The target is a 5'-3' exonuclease domain-containing protein from the Pentapetalae flowering plants, and the sequence used may be a single domain of it. The site is a largely helical surface with connecting loops, where acidic, basic and hydrophobic side chains all face the binder, a nanobody (VHH).

Target sequence: MQIVKVPAQEADDVVATLVEQVVEKGYRAVIASPDKDFKQLISEDVQLVMPLPDLKRWSFYTLDHYITQYKCDPLSDLSLRCIVGDEADGVPGIQHLVPGFGMKTALKLLKKHGSLENMLNAAATRTVGKPYVQDALTKHASHFRRNYELLSLRR

Starting nanobody: QVQLVESGGALVQPGGSLRLSCAASGFTYSRSAYRWYRQAPGKEREWVAGIWSYGSLTSYEDSVEGRFTISRDDARNTVYLQMNSLKPEDTAVYYCTKQQYSLSRGRHEYYWGQGTQVTVSS

Residues are numbered sequentially along each chain, not by an antibody scheme. All structures and effects on binding described here are computed predictions, not laboratory measurements. Each step edits the running best, initially the starting nanobody, and is compared with it.

Step 1, Y29L, replaces a CDR1 tyrosine that hydrogen-bonds to target Glu20 and rests against Glu20 and Glu24. The edit is computed to be unfavorable and leaves no reliable pose. Leucine lacks both ring and hydroxyl, which probably suit this acidic patch.

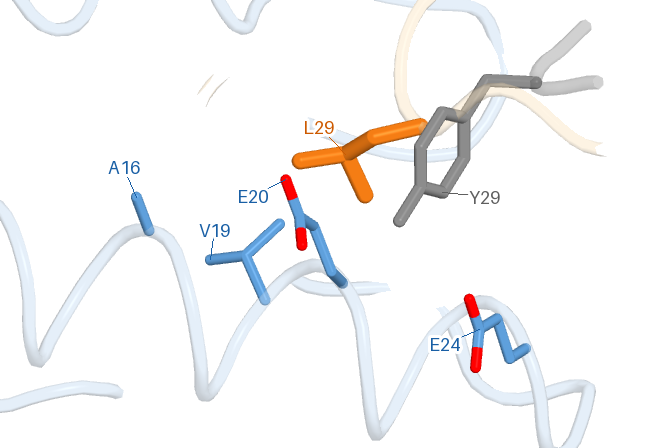
Y29L laid onto the earlier pose near target Glu20 and Glu24, with the old side chain gray, the new one orange and target residues blue. These views use one predicted model apiece and draw its polar contacts as dashes; the discussion ignores those that don't recur across predictions.

Step 2 is R31I/L57P. In CDR1, Arg31 touches target Ser43 and forms a salt bridge with target Glu44, while Leu57 in CDR2 meets target Cys72. Predicted binding is essentially unchanged, so the running best stays. Ile31 contacts target Ser43 and Leu75, and Pro57 has no steady partner. The salt bridge appears dispensable, perhaps offset by hydrophobic contact.

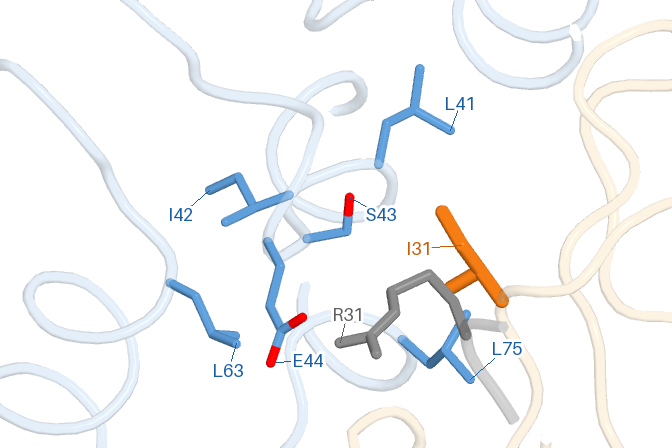
R31I beside target Ser43, Glu44 and Leu75.

In step 3, F27H alters a CDR1 ring that lies against target Glu24. The variant is expected to be a weaker binder. Its placement is uncertain, but the smaller, more polar histidine may cover the glutamate's carbon chain less well.

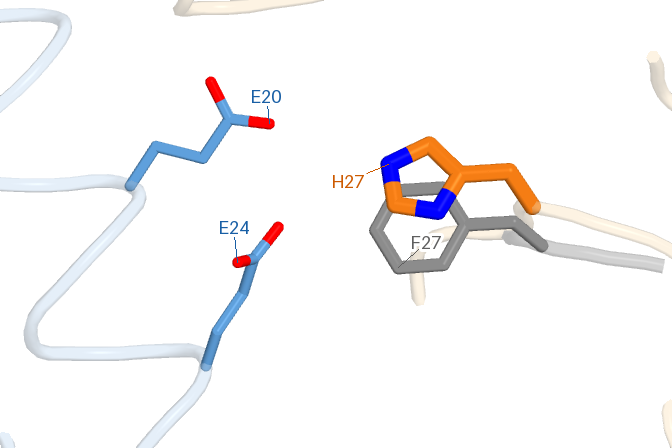
F27H beside target Glu20 and Glu24.

Step 4, S53A, changes a CDR2 serine whose backbone and side chain both hydrogen-bond to target Asp73. This is computed to be unfavorable, with no dependable pose. Loss of the hydroxyl's bond is the likely cause.

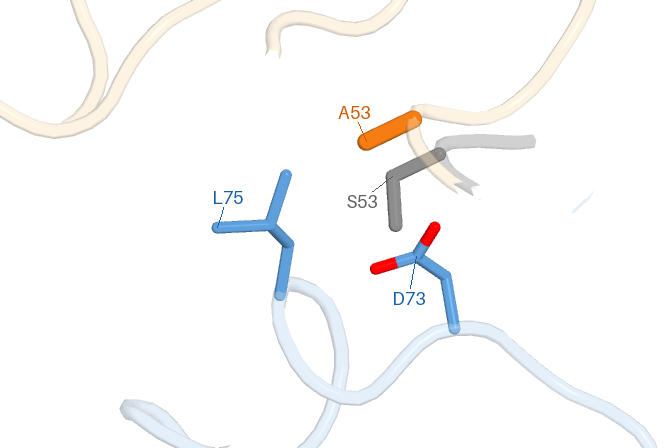
S53A with target Asp73 and Leu75.

Step 5, R31E, reverses the charge of the arginine paired with target Glu44. A weaker binder is expected, and its contacts are unresolved. Since isoleucine is tolerated in step 2, repulsion between glutamates is a likelier explanation than the missing salt bridge.

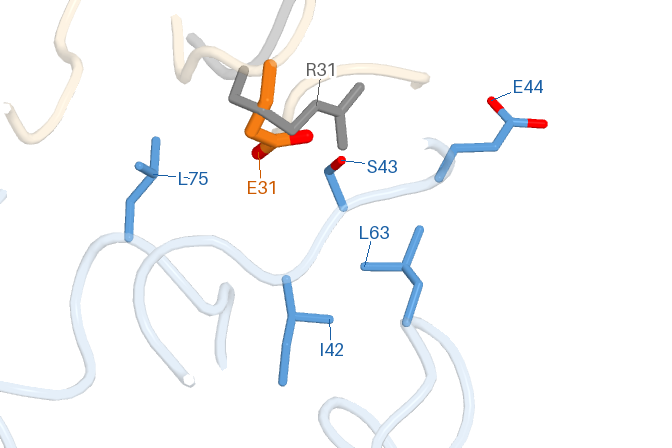
R31E near target Ser43 and Glu44.

Step 6 is A33L/H108V. Ala33 in CDR1 only grazes target Leu75, and His108 in CDR3 sits against target Leu75 and Ser115. The pair is computed to be unfavorable, and the nanobody cannot be placed reliably. Crowding at position 33 or loss of the histidine could be responsible.

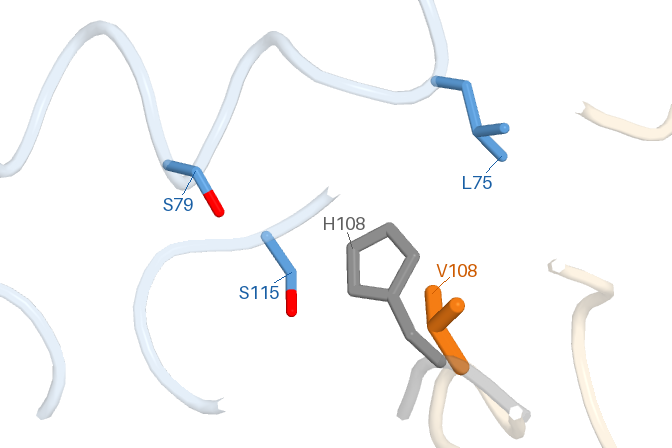
H108V laid onto the earlier pose near target Leu75 and Ser115.

Step 7, H108W, enlarges that same ring beside target Leu75 and Ser115. The result is expected to be a weaker binder. No clear pose emerges, though the indole may be too bulky for the space.

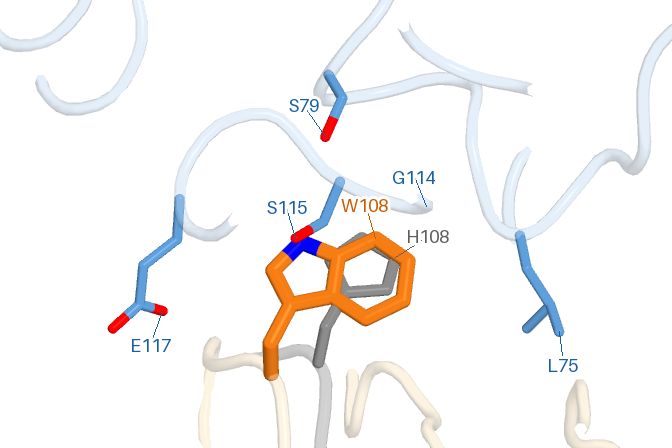
H108W among target Leu75, Ser79 and Ser115.

In step 8, S53G removes the side chain that bonds to target Asp73. The edit is computed to be unfavorable and leaves the geometry uncertain. As with alanine, the absent hydroxyl probably matters, and glycine may also loosen the loop.

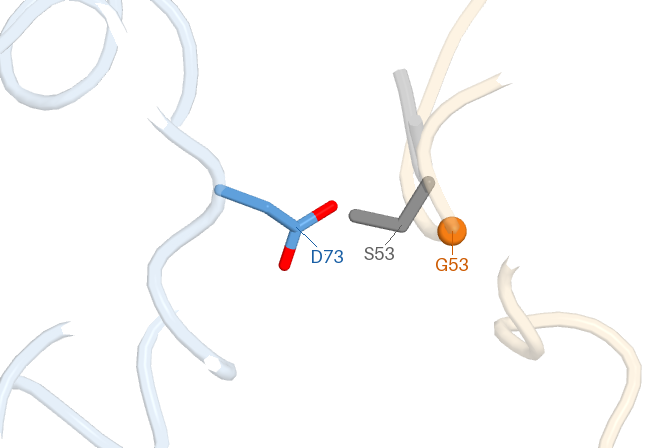
S53G opposite target Asp73.

Step 9, F27N/A33I, changes the ring on target Glu24 and the alanine at the edge of target Leu75. This variant is expected to be a weaker binder and has no trustworthy pose. Lost aromatic contact and added bulk are both plausible causes, and they cannot be separated.

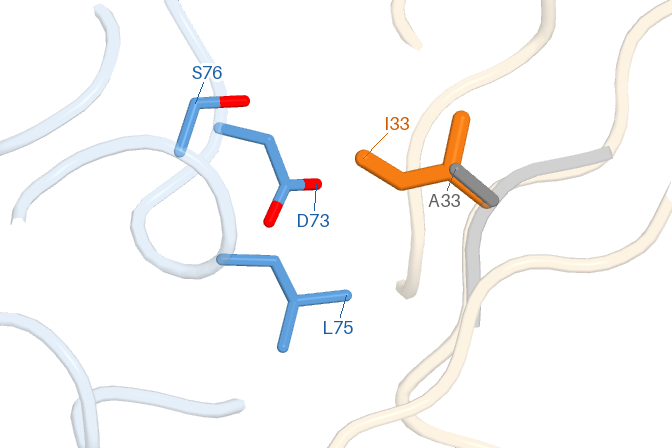
A33I near target Asp73, Leu75 and Ser76.

Step 10, F27R, puts a positive charge in place of the ring touching target Glu24. It is computed to be unfavorable, with no settled pose to show a salt bridge. All three replacements of Phe27 are consistent with a preference for a hydrophobic ring, possibly to support the shape of CDR1.

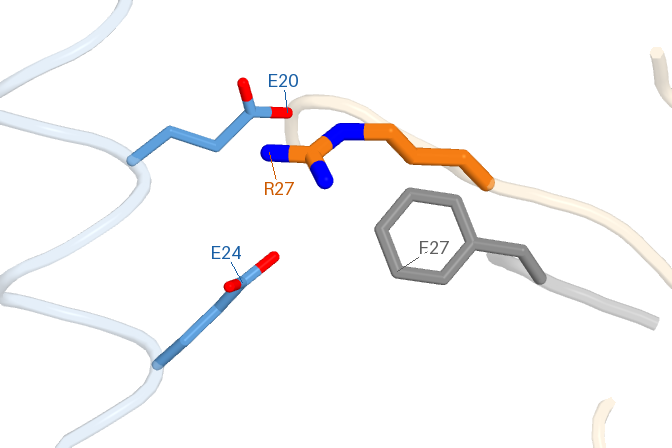
F27R facing target Glu20 and Glu24.

Step 11 is R35K/L103Q. Arg35 in CDR1 hydrogen-bonds to the backbone of target Lys111, and Leu103 in CDR3 lies against target Glu20 and Leu41. A much weaker binder is expected, and its contacts cannot be assigned. The shorter lysine may miss the backbone, or glutamine may pack poorly on Leu41.

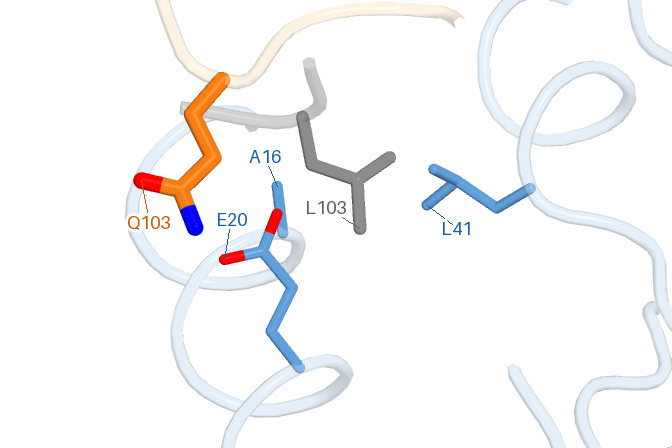
L103Q laid onto the earlier pose near target Ala16, Glu20 and Leu41.

Step 12, Y110F, removes the hydroxyl from a CDR3 tyrosine that touches target Asn118 and hydrogen-bonds to the backbone and side chain of target Ser115. The edit is computed to be favorable and enters the running best. Phe110 lies along target His113, Gly114, Ser115 and Asn118. Among other shifts, binder Ser53 gains target Leu75, and binder Trp52 trades target Leu110 and Lys111 for Cys72. The hydroxyl's bonds may have been worth less than letting the ring settle freely.

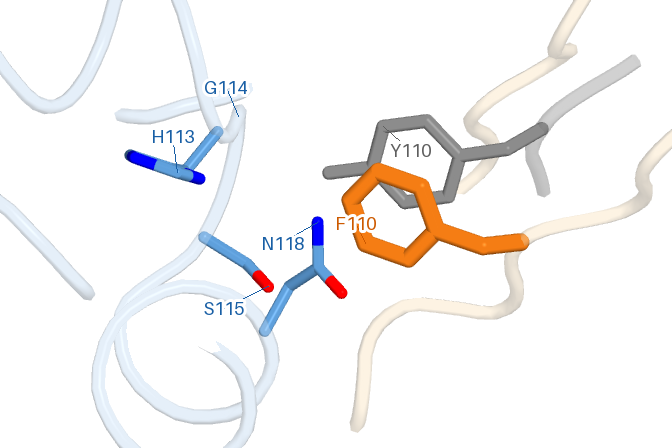
Y110F with target His113, Gly114, Ser115 and Asn118.

In step 13, Q99E charges a CDR3 glutamine that contacts target Leu75 and Gly114 and bonds to the Gly114 backbone. The variant is expected to be a stronger binder and becomes the running best. Glu99 keeps both neighbors but bonds to the backbone of target Ser115, while binder His108 gains hydrogen bonds to target Tyr148. A carboxylate is a good acceptor for a backbone NH, which may help seat the loop.

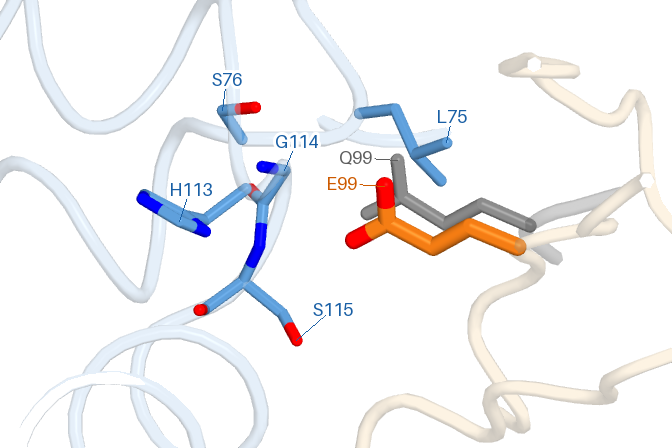
Q99E beside target Leu75, Gly114 and Ser115.

Step 14, H108Y, replaces a histidine that now hydrogen-bonds to target Gln40, Tyr148 and the Leu75 backbone, besides touching Leu75 and Ser115. This is computed to be strongly unfavorable. Tyr108 retains the packing and the Leu75 bond and touches Tyr148, but no longer bonds to Gln40 or Tyr148. Together with the valine and tryptophan variants, this suggests that the site needs histidine's compact, polar ring.

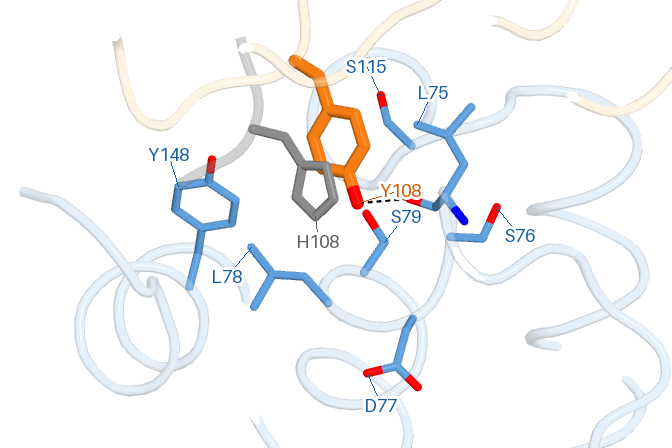
H108Y among target Leu75, Ser115 and Tyr148.

Step 15 is S53D/S104R. Ser53 bonds to target Asp73 and touches Leu75, whereas Ser104 in CDR3 only brushes target Asp13 and Arg155. The combination is expected to be a much weaker binder. Asp53 keeps the backbone bond but brings negative charge close to Asp73, and Arg104 makes only glancing contacts. Repulsion at position 53 is a likely contributor, although neither edit is tested alone.

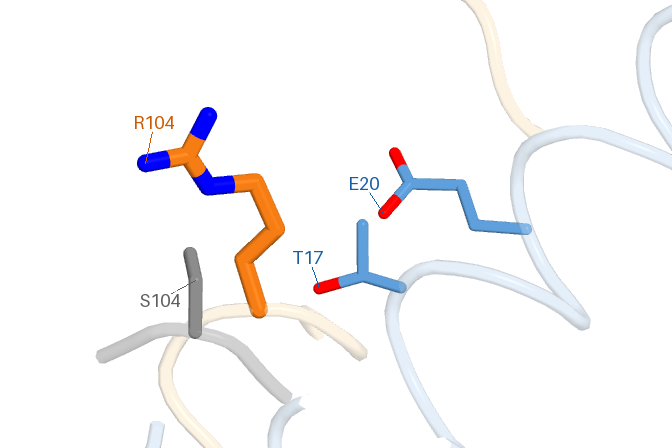
S104R near target Thr17 and Glu20, with the old binder laid onto the new pose.

Step 16, Y101I/L103M, alters two CDR3 residues. Tyr101 bonds to target Asp37 and touches Gln40 and Leu78. Leu103 now contacts target Ala16, Asp37, Phe38 and Leu41, and its backbone bonds to Arg155. The pair is computed to be highly unfavorable. Ile101 meets target Gln40 and Leu75, Met103 meets target Glu20 and Leu41, and binder His108 loses its bonds to target Tyr148. The loop seems to shift away from several polar partners at once.

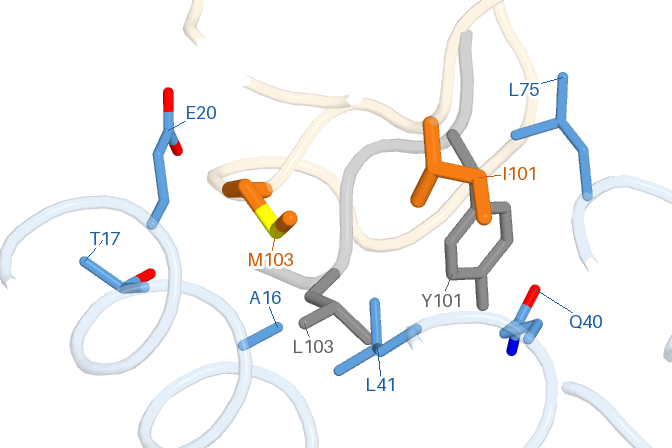
Y101I/L103M near target Glu20, Gln40, Leu41 and Leu75, with the old binder laid onto the new pose.

Step 17, W52Y/L103Y, changes the CDR2 tryptophan on target Cys72 and Asp73, along with the leucine beside target Ala16, Asp37, Phe38 and Leu41. A stronger binder is expected, and both edits join the running best. Tyr52 keeps the same partners. Tyr103 spans target Asp12, Asp13, Ala16, Asp37 and Leu41 and hydrogen-bonds to the Asp37 backbone. A ring with a polar tip plausibly suits this mixed surface, but the gain cannot be assigned to either edit.

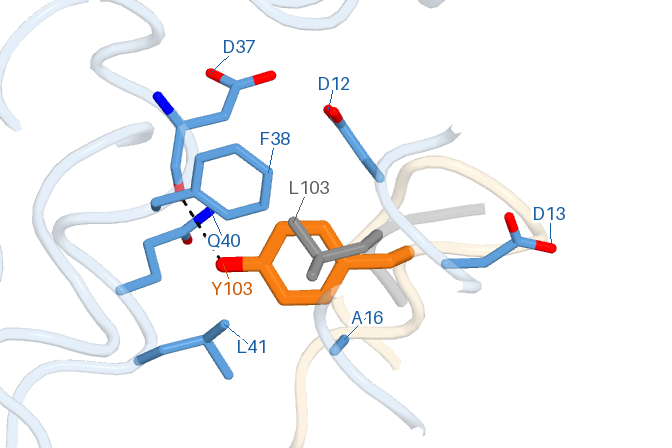
L103Y among target Asp12, Asp13, Ala16, Asp37 and Leu41.

Step 18, E99S/Y103T, shortens the glutamate against target Leu75 and Gly114 and the tyrosine reaching target Asp12, Asp13, Ala16, Asp37 and Leu41. The edits are computed to be strongly unfavorable, and no reliable pose remains. The shorter side chains probably fail to reach one or both patches.

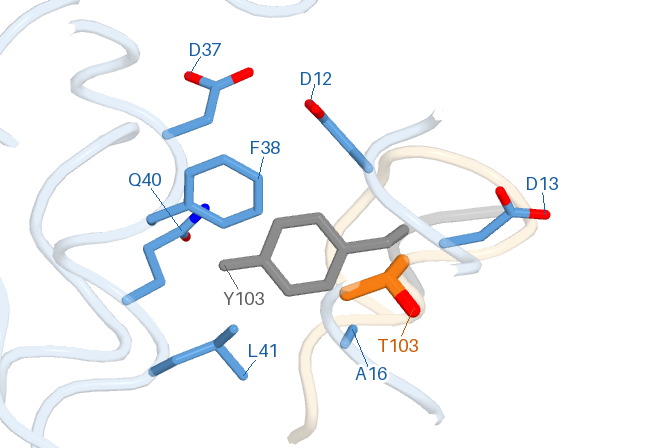
Y103T laid onto the earlier pose near target Asp13, Ala16, Asp37 and Leu41.

The best design overall carries W52Y/Q99E/L103Y/Y110F. It is expected to be a much stronger binder than the start, and its interface is predicted with moderate confidence.

Final nanobody: QVQLVESGGALVQPGGSLRLSCAASGFTYSRSAYRWYRQAPGKEREWVAGIYSYGSLTSYEDSVEGRFTISRDDARNTVYLQMNSLKPEDTAVYYCTKEQYSYSRGRHEFYWGQGTQVTVSS

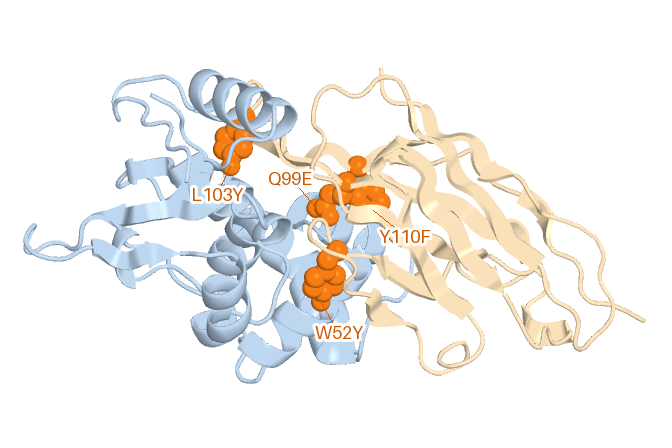
The final complex, with the target pale blue, the binder pale orange and side chains that differ from the start as orange spheres.

The predictions favor a binder that engages this target broadly through CDR3: glutamate at 99 beside target Leu75 and Gly114, histidine at 108 bonding to target Gln40 and Tyr148, and phenylalanine at 110 against target Asn118. Tyrosines at 52, 101 and 103 and arginine at 35 also belong to the favored interface, though their support comes only from paired edits. Position 53 favors a small, neutral hydrogen-bond donor facing target Asp73. CDR1 does best with Phe27 and Tyr29 retained, even though Phe27 has no steady target contact in the final model. The predictions disfavor acidic side chains facing target Glu44 or, less certainly, Asp73, as well as larger rings at 108 and shortening positions 99 and 103 together.